# Stepwise replacements in a minibinder against guanylate kinase

The target is guanylate kinase from Lactobacillaceae: MDAKKLIVITGPSGSGKTSLRDYVIDKYHAAKVITHTTRAPRDGEQNGIDYYFENNESFNQLHLLEHVEYSHAKYGSSMEGINEAWNKNDLAIIVLDTLGAATYKEKLGDQAIVLFVQVNDPVILRERMIKRGDDIERVNQRICSNEYKRDIEIPDNLKDVSTIIENNDWQKAQKQVDELIKTI

The starting design is a 64-residue minibinder with three helices: QRPLTEEEERKLREFIERQLDEGSTVSEEFKDEIRERLAERFGGDATEEDYEAAFPDIIDDLYQ

Co-folded model of the target and the binder:
Amino acid sequence: MDAKKLIVITGPSGSGKTSLRDYVIDKYHAAKVITHTTRAPRDGEQNGIDYYFENNESFNQLHLLEHVEYSHAKYGSSMEGINEAWNKNDLAIIVLDTLGAATYKEKLGDQAIVLFVQVNDPVILRERMIKRGDDIERVNQRICSNEYKRDIEIPDNLKDVSTIIENNDWQKAQKQVDELIKTI
Amino acid sequence: QRPLTEEEERKLREFIERQLDEGSTVSEEFKDEIRERLAERFGGDATEEDYEAAFPDIIDDLYQ
């Protein structure tokens, strides 16, 4: 059994993915996977902290698991970035969309532990979005949209390989993750 | 800020599709996250120039 594990957090917008990532980092000292970009560093950014800053040639030599490109920059995550995180701690962590999470599970097998974070009570989700300052009319429009209804369901390619974290109650979500990490 | 109309939402989706190169491995939910952030930042009065200026910051937020 490999001691090195990667927690992959995914799920719909507003489900608490970033809060859960930060909880695992703070409590378990999980190493955040540092991603890559071809854009130049901005003031205050540091290589190996904010990103690995690449040129086009070095980016193209990476073993990418997922990436986005637009006219002026490329961004992606890689096996090299995962291995660098594992040099810091046996437990690494990353937040991805569901397509990226599925790719990570395919490539890493049992080393990838996919958490699908959801809020399946729409009253609670609406309340959280309003509390964070989202416009009430935007929130109502979002919750009624076809895109939202698609996004709150765990996709078929993740159903049998993911742990669902129900974040209707933050403390219960934390406890669910704590119990999962005990088994790693 | 006022919410976007359905036509404005459609145009914003088309803008996002034009920005992303075909080599990208992104989901519809990733694109929807970009759209939601742009719509929240600007509302219904945004120009494409506004969206272009904000696009790099939004990609950074999603990747960091």

The site spans several parts of the target. The binder loop after helix 1 runs along the target strand from Glu66 to Tyr70. Helix 2 faces target Ser13, Asp97 and a charged stretch that includes Arg142, Arg150 and Asp151. Helix 3 meets target Arg39, Arg42, Tyr51, Tyr70 and Tyr75.

Nothing here comes from a binding experiment: all structures and effects are computed predictions. Each step makes one or two replacements in the binder and is compared with the baseline, the best design up to that point.

## Step 1: S24F+I59Y

Binder loop residue Ser24 rests on target Val68 and hydrogen bonds to the Glu69 backbone, while Ile59 in helix 3 lies against target Tyr70 and Tyr75. Predicted binding is far weaker, and the pair is dropped.

Phe24 contacts His67 and Val68, and Tyr59 trades Tyr70 for Val68. Binder Asp21, Gly23 and Thr25 lose backbone hydrogen bonds to the target strand. The added bulk probably pushes the loop out of place, though either ring could be responsible.

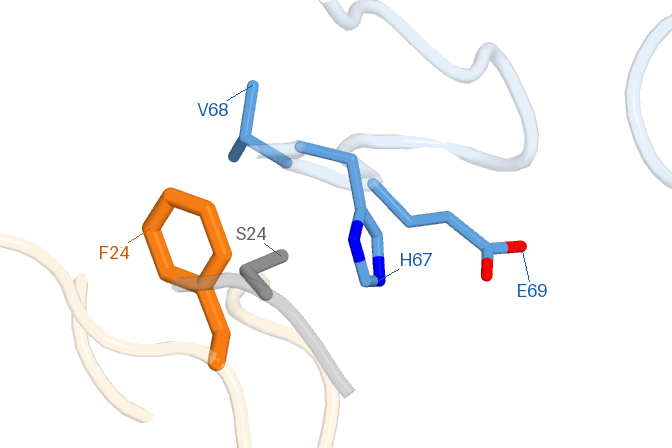
S24F beside target His67, Val68 and Glu69, with the old side chain gray, the new one orange and target residues blue. Dashes in these pictures mark polar contacts in a single prediction; the text goes by what most predictions agree on, which may be fewer bonds.

## Step 2: E40K

In helix 2, binder Glu40 sits near the like charge of target Asp134. Reversing the charge is predicted to be tolerated, without gain, so the baseline stays.

Lys40 forms a salt bridge with Asp134 but also approaches target Arg132. One repulsion may simply have replaced another.

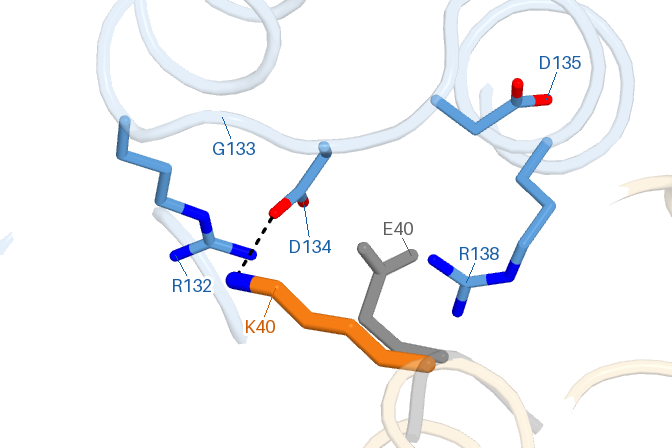
E40K with target Arg132, Asp134 and their neighbors.

## Step 3: D21S+V26I

Binder Asp21 pairs its backbone with that of target Glu69, despite their matching charges. Val26, in the same loop, touches target Val68. The predicted effect is neutral, and neither replacement is kept.

Ser21 retains the backbone pairing and adds a hydrogen bond to the Glu69 backbone; Ile26 still meets Val68. The loop's hold seems to depend more on its main chain than on the charge at position 21.

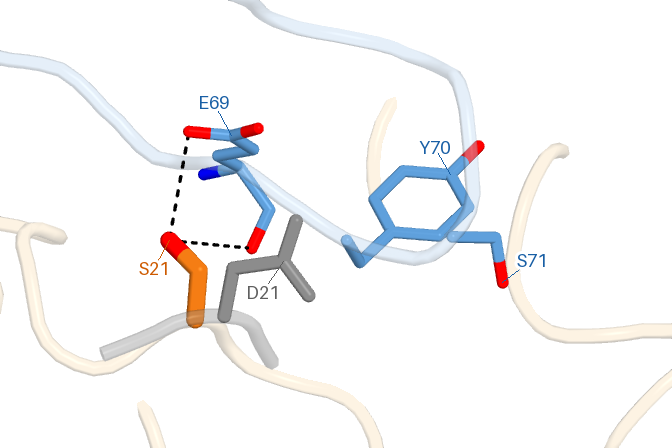
D21S next to target Glu69, Tyr70 and Ser71.

## Step 4: E33Q+D60K

Binder Glu33 in helix 2 hydrogen bonds to target Ser13. Asp60 in helix 3 forms salt bridges with target Arg39 and Arg42 and hydrogen bonds with Tyr51 and Tyr75. The variant is expected to be a weaker binder and is set aside.

Gln33 touches Ser13 without the hydrogen bond. Lys60 pairs with target Glu45 and Asp50 instead of the arginines, and binder Tyr63 loses its packing against Tyr51 and Tyr75. Disrupting the Asp60 network is a likely cause, although Gln33 may contribute.

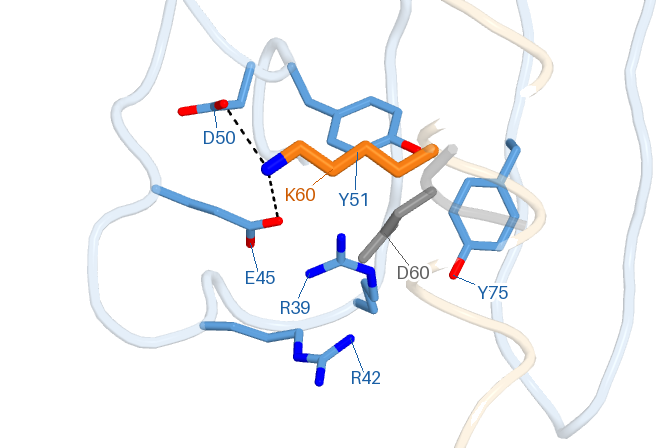
D60K among target Arg39, Arg42, Glu45, Asp50, Tyr51 and Tyr75.

## Step 5: D60W

Binder Asp60, which links the target's arginines and tyrosines, is now replaced alone. Tryptophan is predicted to weaken binding, so aspartate stays.

Trp60 lies against target Arg39, Glu45 and Tyr51 and hydrogen bonds to Glu45, but the salt bridges are gone. Together with step 4, this suggests that a small acid suits the arginine pair better than a large or basic side chain.

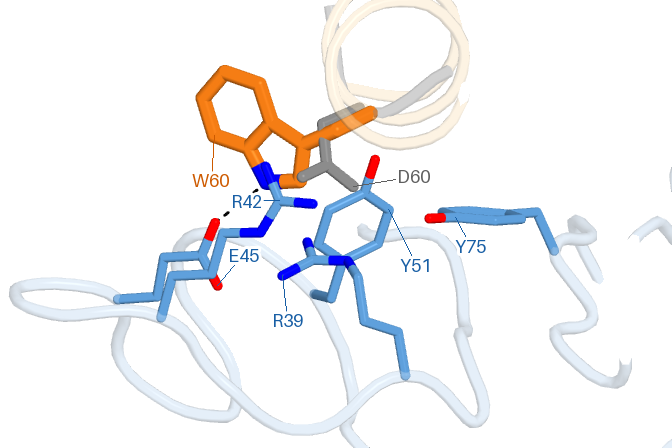
D60W with target Arg39, Arg42, Glu45, Tyr51 and Tyr75.

## Step 6: R13H

From helix 1, binder Arg13 forms a salt bridge with target Glu147. Predicted binding is essentially unchanged, as is the baseline.

His13 makes no lasting contact with the target, so this bridge appears to contribute little.

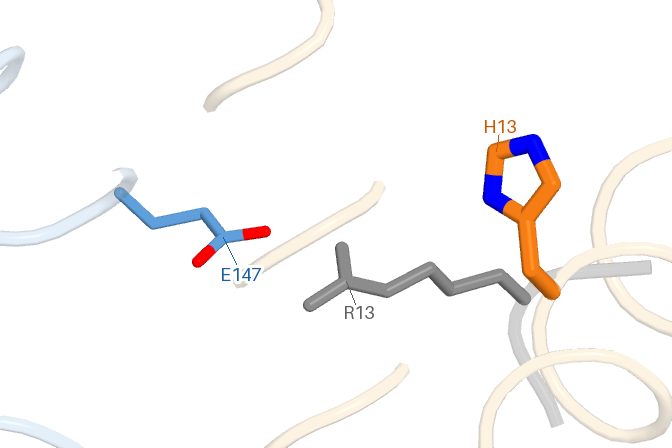
R13H near target Glu147.

## Step 7: F30M+E36S

Both positions are in binder helix 2. Phe30 lies against target Asp97, and Glu36 has a hydrogen bond to Ser13 and a salt bridge to Arg142. The pair is predicted to be tolerated but no better, and is not adopted.

Met30 contacts target Val68, and Ser36 hydrogen bonds to Arg142. Binder Glu33 picks up a salt bridge with Arg142, which may compensate for the missing acid.

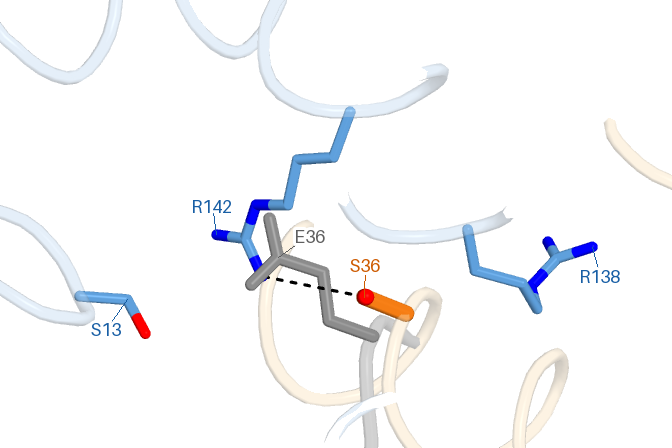
E36S with target Ser13, Arg138 and Arg142.

## Step 8: E29Q

Binder Glu29 in helix 2 touches target Asp97 and hydrogen bonds to Thr98, with its carboxylate close to that of Asp151. This replacement is predicted to be advantageous, and it enters the baseline.

Gln29 packs against Asp151. An amide keeps nearly the same shape without the negative charge, so relief of repulsion is the likely reason.

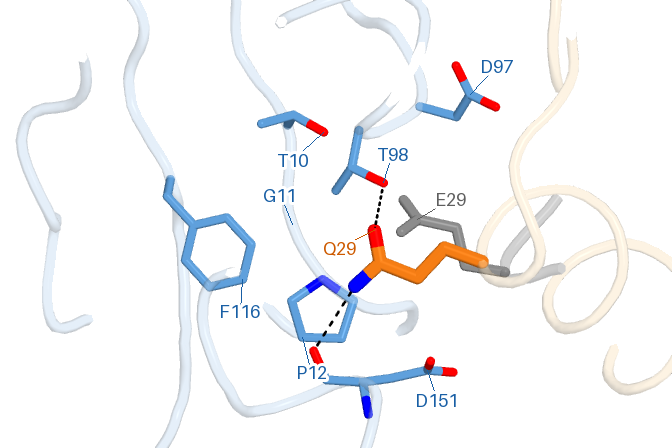
E29Q among target Gly11, Asp97, Thr98 and Asp151.

## Step 9: Q1Y+P56L

The binder's first residue, Gln1, only grazes target Asp135, while Pro56 in helix 3 rests on Tyr70. The predicted effect is negative, and both replacements are discarded.

Tyr1 remains marginal. Leu56 reaches target Arg39, Tyr70 and Tyr75, but binder Ile59 loses Tyr70 and Glu36 loses its bridge to Arg142. The larger leucine may shift how the binder sits, though its effect is not isolated.

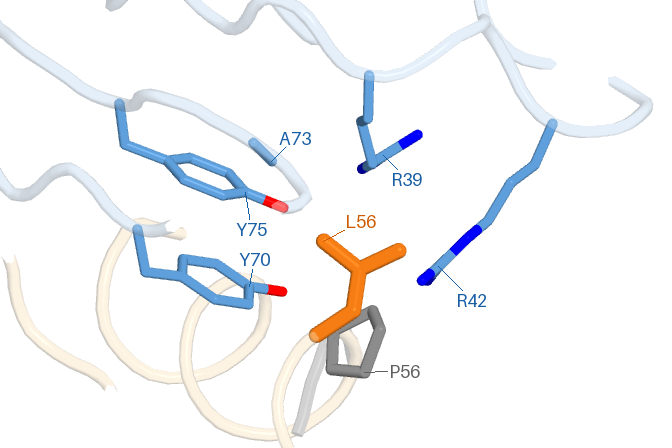
P56L beside target Arg39, Tyr70 and Tyr75.

## Step 10: F30R+E36S

In the current baseline, binder Phe30 lies on target Val68 and Asp97, and Glu36 engages Ser13, Arg138 and Arg142. Predicted binding is weaker, so the baseline holds.

Arg30 keeps only Asp97, and Ser36 hydrogen bonds to Arg142. Binder Tyr63 also loses contacts with target Thr35 and Glu66. Since Ser36 is tolerated alongside Met30 in step 7, suspicion falls on a charge near the nonpolar Val68, although the baselines differ.

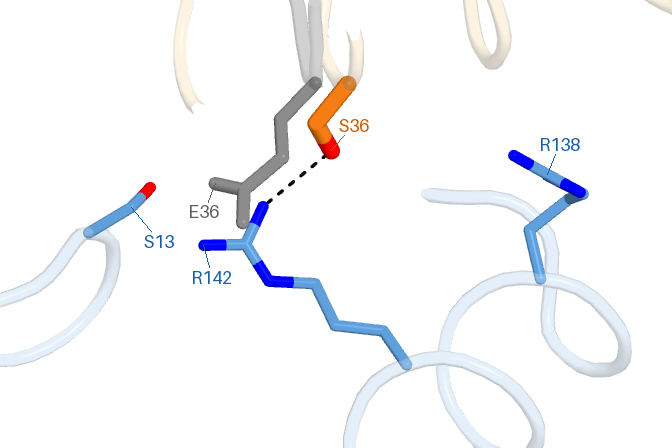
E36S alongside target Ser13, Arg138 and Arg142.

## Step 11: V26I+E40Y

Binder Val26 contacts target Val68, and Glu40 lies against Asp134. The combination is predicted to be damaging and is not kept.

Ile26 preserves its contact, whereas Tyr40 just brushes target Gly133 and Arg138. The neutral result with Ile26 in step 3 points tentatively to the tyrosine, but the contacts offer no clear explanation.

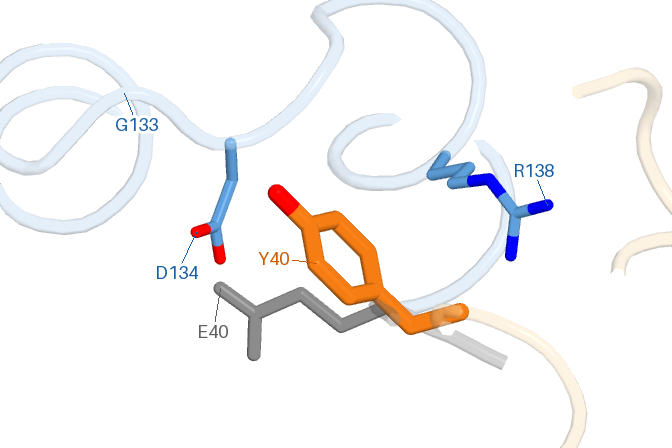
E40Y near target Gly133, Asp134 and Arg138.

## Step 12: E36D

This replacement shortens binder Glu36, which reaches target Ser13, Arg138 and Arg142. Predicted binding stays about the same, and glutamate remains.

Asp36 gives up Ser13 and Arg138 but holds the salt bridge to Arg142. The extra reach of glutamate appears dispensable.

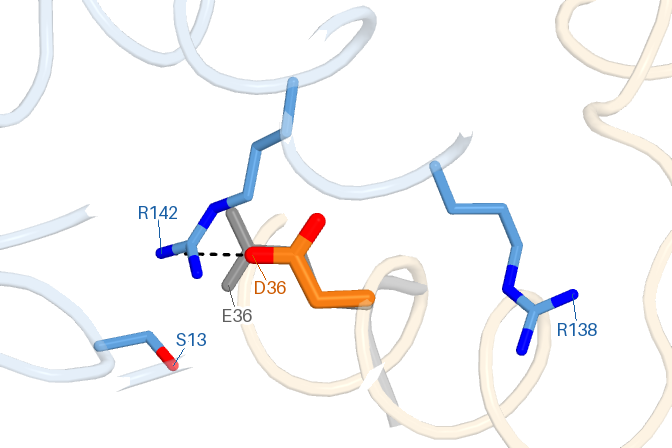
E36D with target Ser13, Arg138 and Arg142.

## Step 13: P3N+E40T

Near the binder's N terminus, Pro3 rests on target Glu137, while Glu40 adjoins Asp134. The predicted effect is negligible, leaving the baseline in place.

Asn3 adds a hydrogen bond to Glu137, and Thr40 makes only glancing contact with target Arg138. As in step 2, removing the acid at position 40 brings no evident benefit.

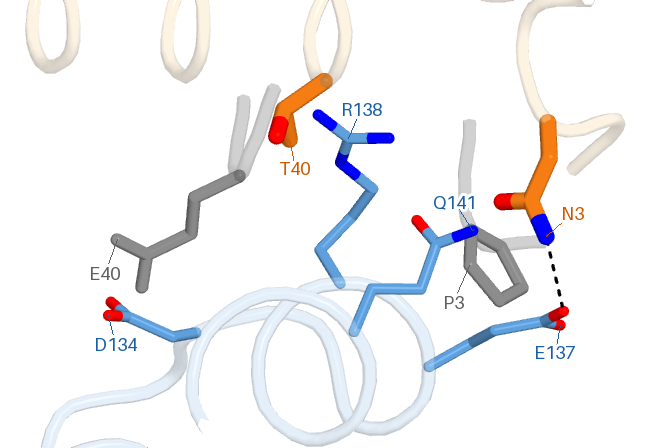
E40T and P3N with target Asp134, Glu137, Arg138 and Gln141.

## Step 14: S27M+D32E

Binder Ser27, just before helix 2, hydrogen bonds to target Asp97 through both backbone and side chain. Asp32 forms a salt bridge with target Arg150 and touches Glu147 and Asp151. The result is expected to be a much weaker binder, and it is dropped.

Met27 contacts target Leu99 but loses the bonds to Asp97. Glu32 loses the Arg150 bridge while staying near the negative Asp151, and binder Gln29 no longer packs there. Both short polar residues may seat the start of helix 2, but their shares cannot be separated.

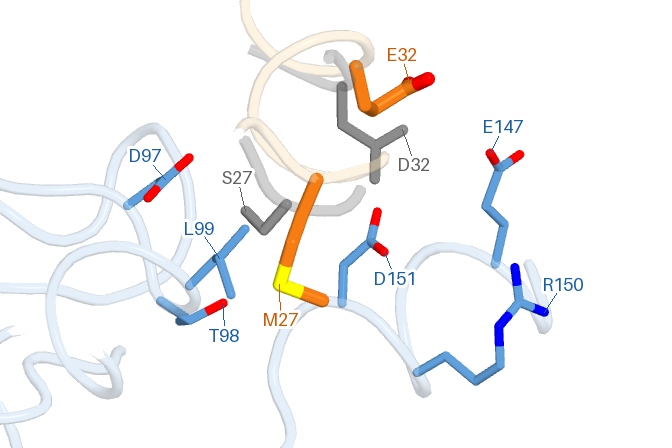
S27M and D32E with target Asp97, Leu99, Glu147, Arg150 and Asp151.

## Step 15: A39F

Binder Ala39 in helix 2 scarcely reaches target Arg138. Phenylalanine is predicted to weaken binding, so alanine is retained.

Phe39 packs against Arg138, and binder Glu36 gains a salt bridge to the same residue. These added contacts do not explain the loss, though a large ring may fit this polar edge poorly.

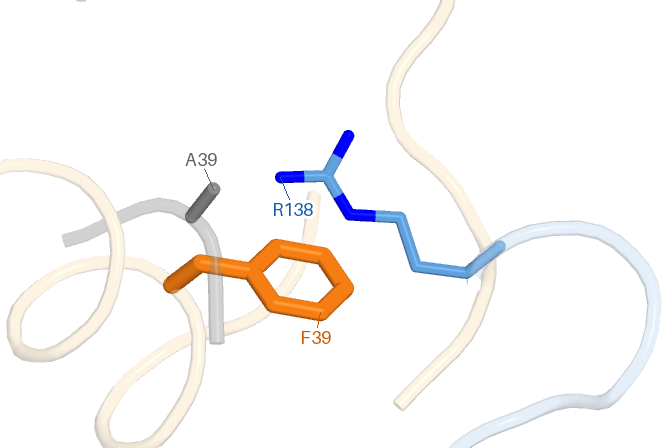
A39F beside target Arg138.

## Step 16: E9L+E36D

Binder Glu9 in helix 1 now only skims target Gln141, and Glu36 bonds to Ser13, Arg138 and Arg142. The pair is predicted to be tolerated, with no advantage, and is not carried forward.

Leu9 is equally peripheral, and Asp36 again keeps the Arg142 bridge. Binder Arg35 takes over from Arg13 as the partner of target Glu147, so the changes may roughly balance.

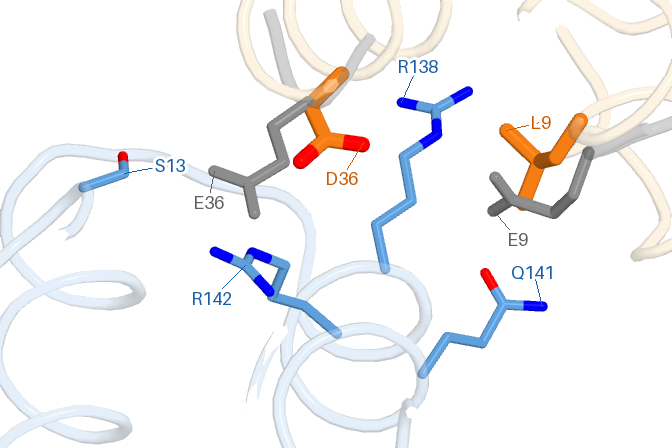
E36D and E9L with target Ser13, Arg138, Gln141 and Arg142.

## Step 17: G23K+R35A

Binder Gly23 hydrogen bonds through its backbone to target His67, and Arg35 in helix 2 has only slight contact with Glu147. Together the replacements are predicted to strengthen binding, and both join the baseline.

Lys23 keeps the backbone bond and adds a salt bridge to target Glu69, while Ala35 has no persistent target contact. Complementing the strand's acid is a plausible reason, but neither replacement is tested alone.

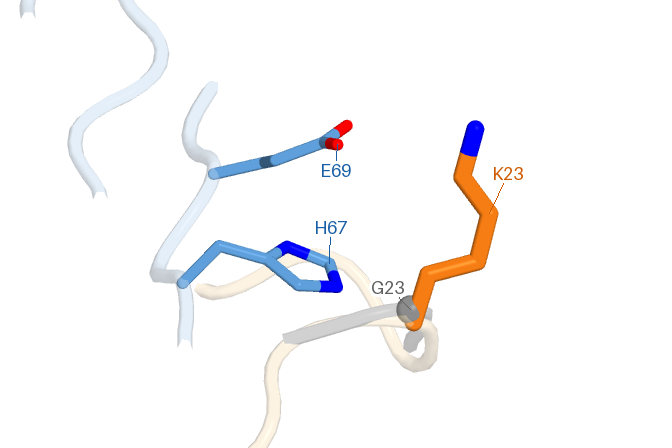
G23K next to target His67 and Glu69.

## Step 18: L4P+E36D

Binder Leu4 makes a backbone hydrogen bond to target Gln141. Glu36 bonds to Ser13 and Arg142 and lies near Asp134. Predicted binding is about level with the baseline, which stands.

Pro4 preserves the backbone bond and Asp36 the Arg142 bridge, probably explaining why so little changes.

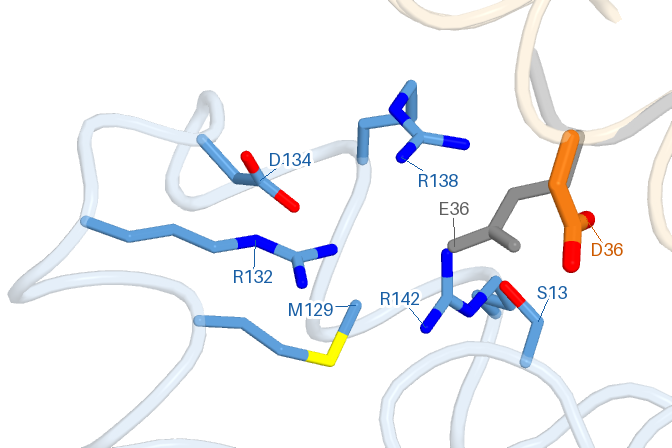
E36D among target Ser13, Asp134, Arg138 and Arg142.

## The final design and what the target wants

The best design carries G23K+E29Q+R35A and is expected to be a stronger binder than the start, with a confidently modelled interface: QRPLTEEEERKLREFIERQLDEKSTVSEQFKDEIAERLAERFGGDATEEDYEAAFPDIIDDLYQ

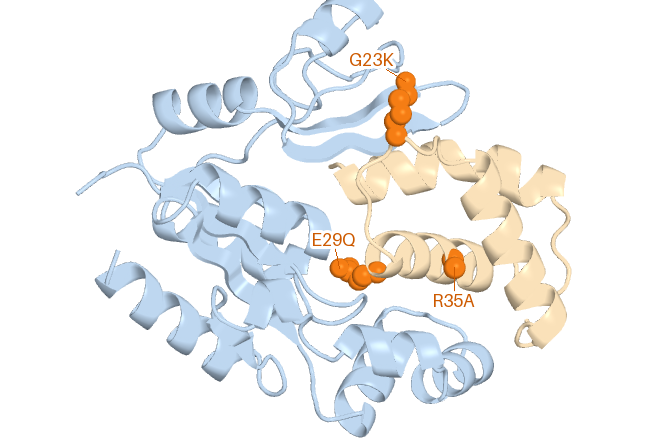
The final complex, with the target pale blue, the binder pale orange and side chains that differ from the start as orange spheres.

The predictions favor a binder loop, from residue 21 to 26, that keeps its backbone bonds to target His67 and Glu69. Lysine at position 23, introduced together with Ala35, complements Glu69. Bulky rings at 24 and 59 together are strongly disfavored.

Around the start of helix 2, they favor neutral glutamine over glutamate at binder position 29, beside target Asp151. Ser27 and Asp32, which hold target Asp97 and Arg150, are best left short and polar. Position 30 appears to prefer a nonpolar side chain near target Val68.

In helix 3, binder Asp60 should remain a small acid facing target Arg39 and Arg42. Phe55, Pro56 and Ile59 cover target Tyr70. Tyr63, never replaced here, contacts target Thr35, Tyr51, Glu66, Val68 and Tyr75.

Binder positions 3, 4, 9, 13 and 36 accept at least some replacements with little predicted effect, as does position 40 with lysine or threonine. The predictions argue against adding aromatic bulk at 39 or 60, and possibly 40, and against trading established hydrogen bonds and the Asp60 salt bridges for extra packing.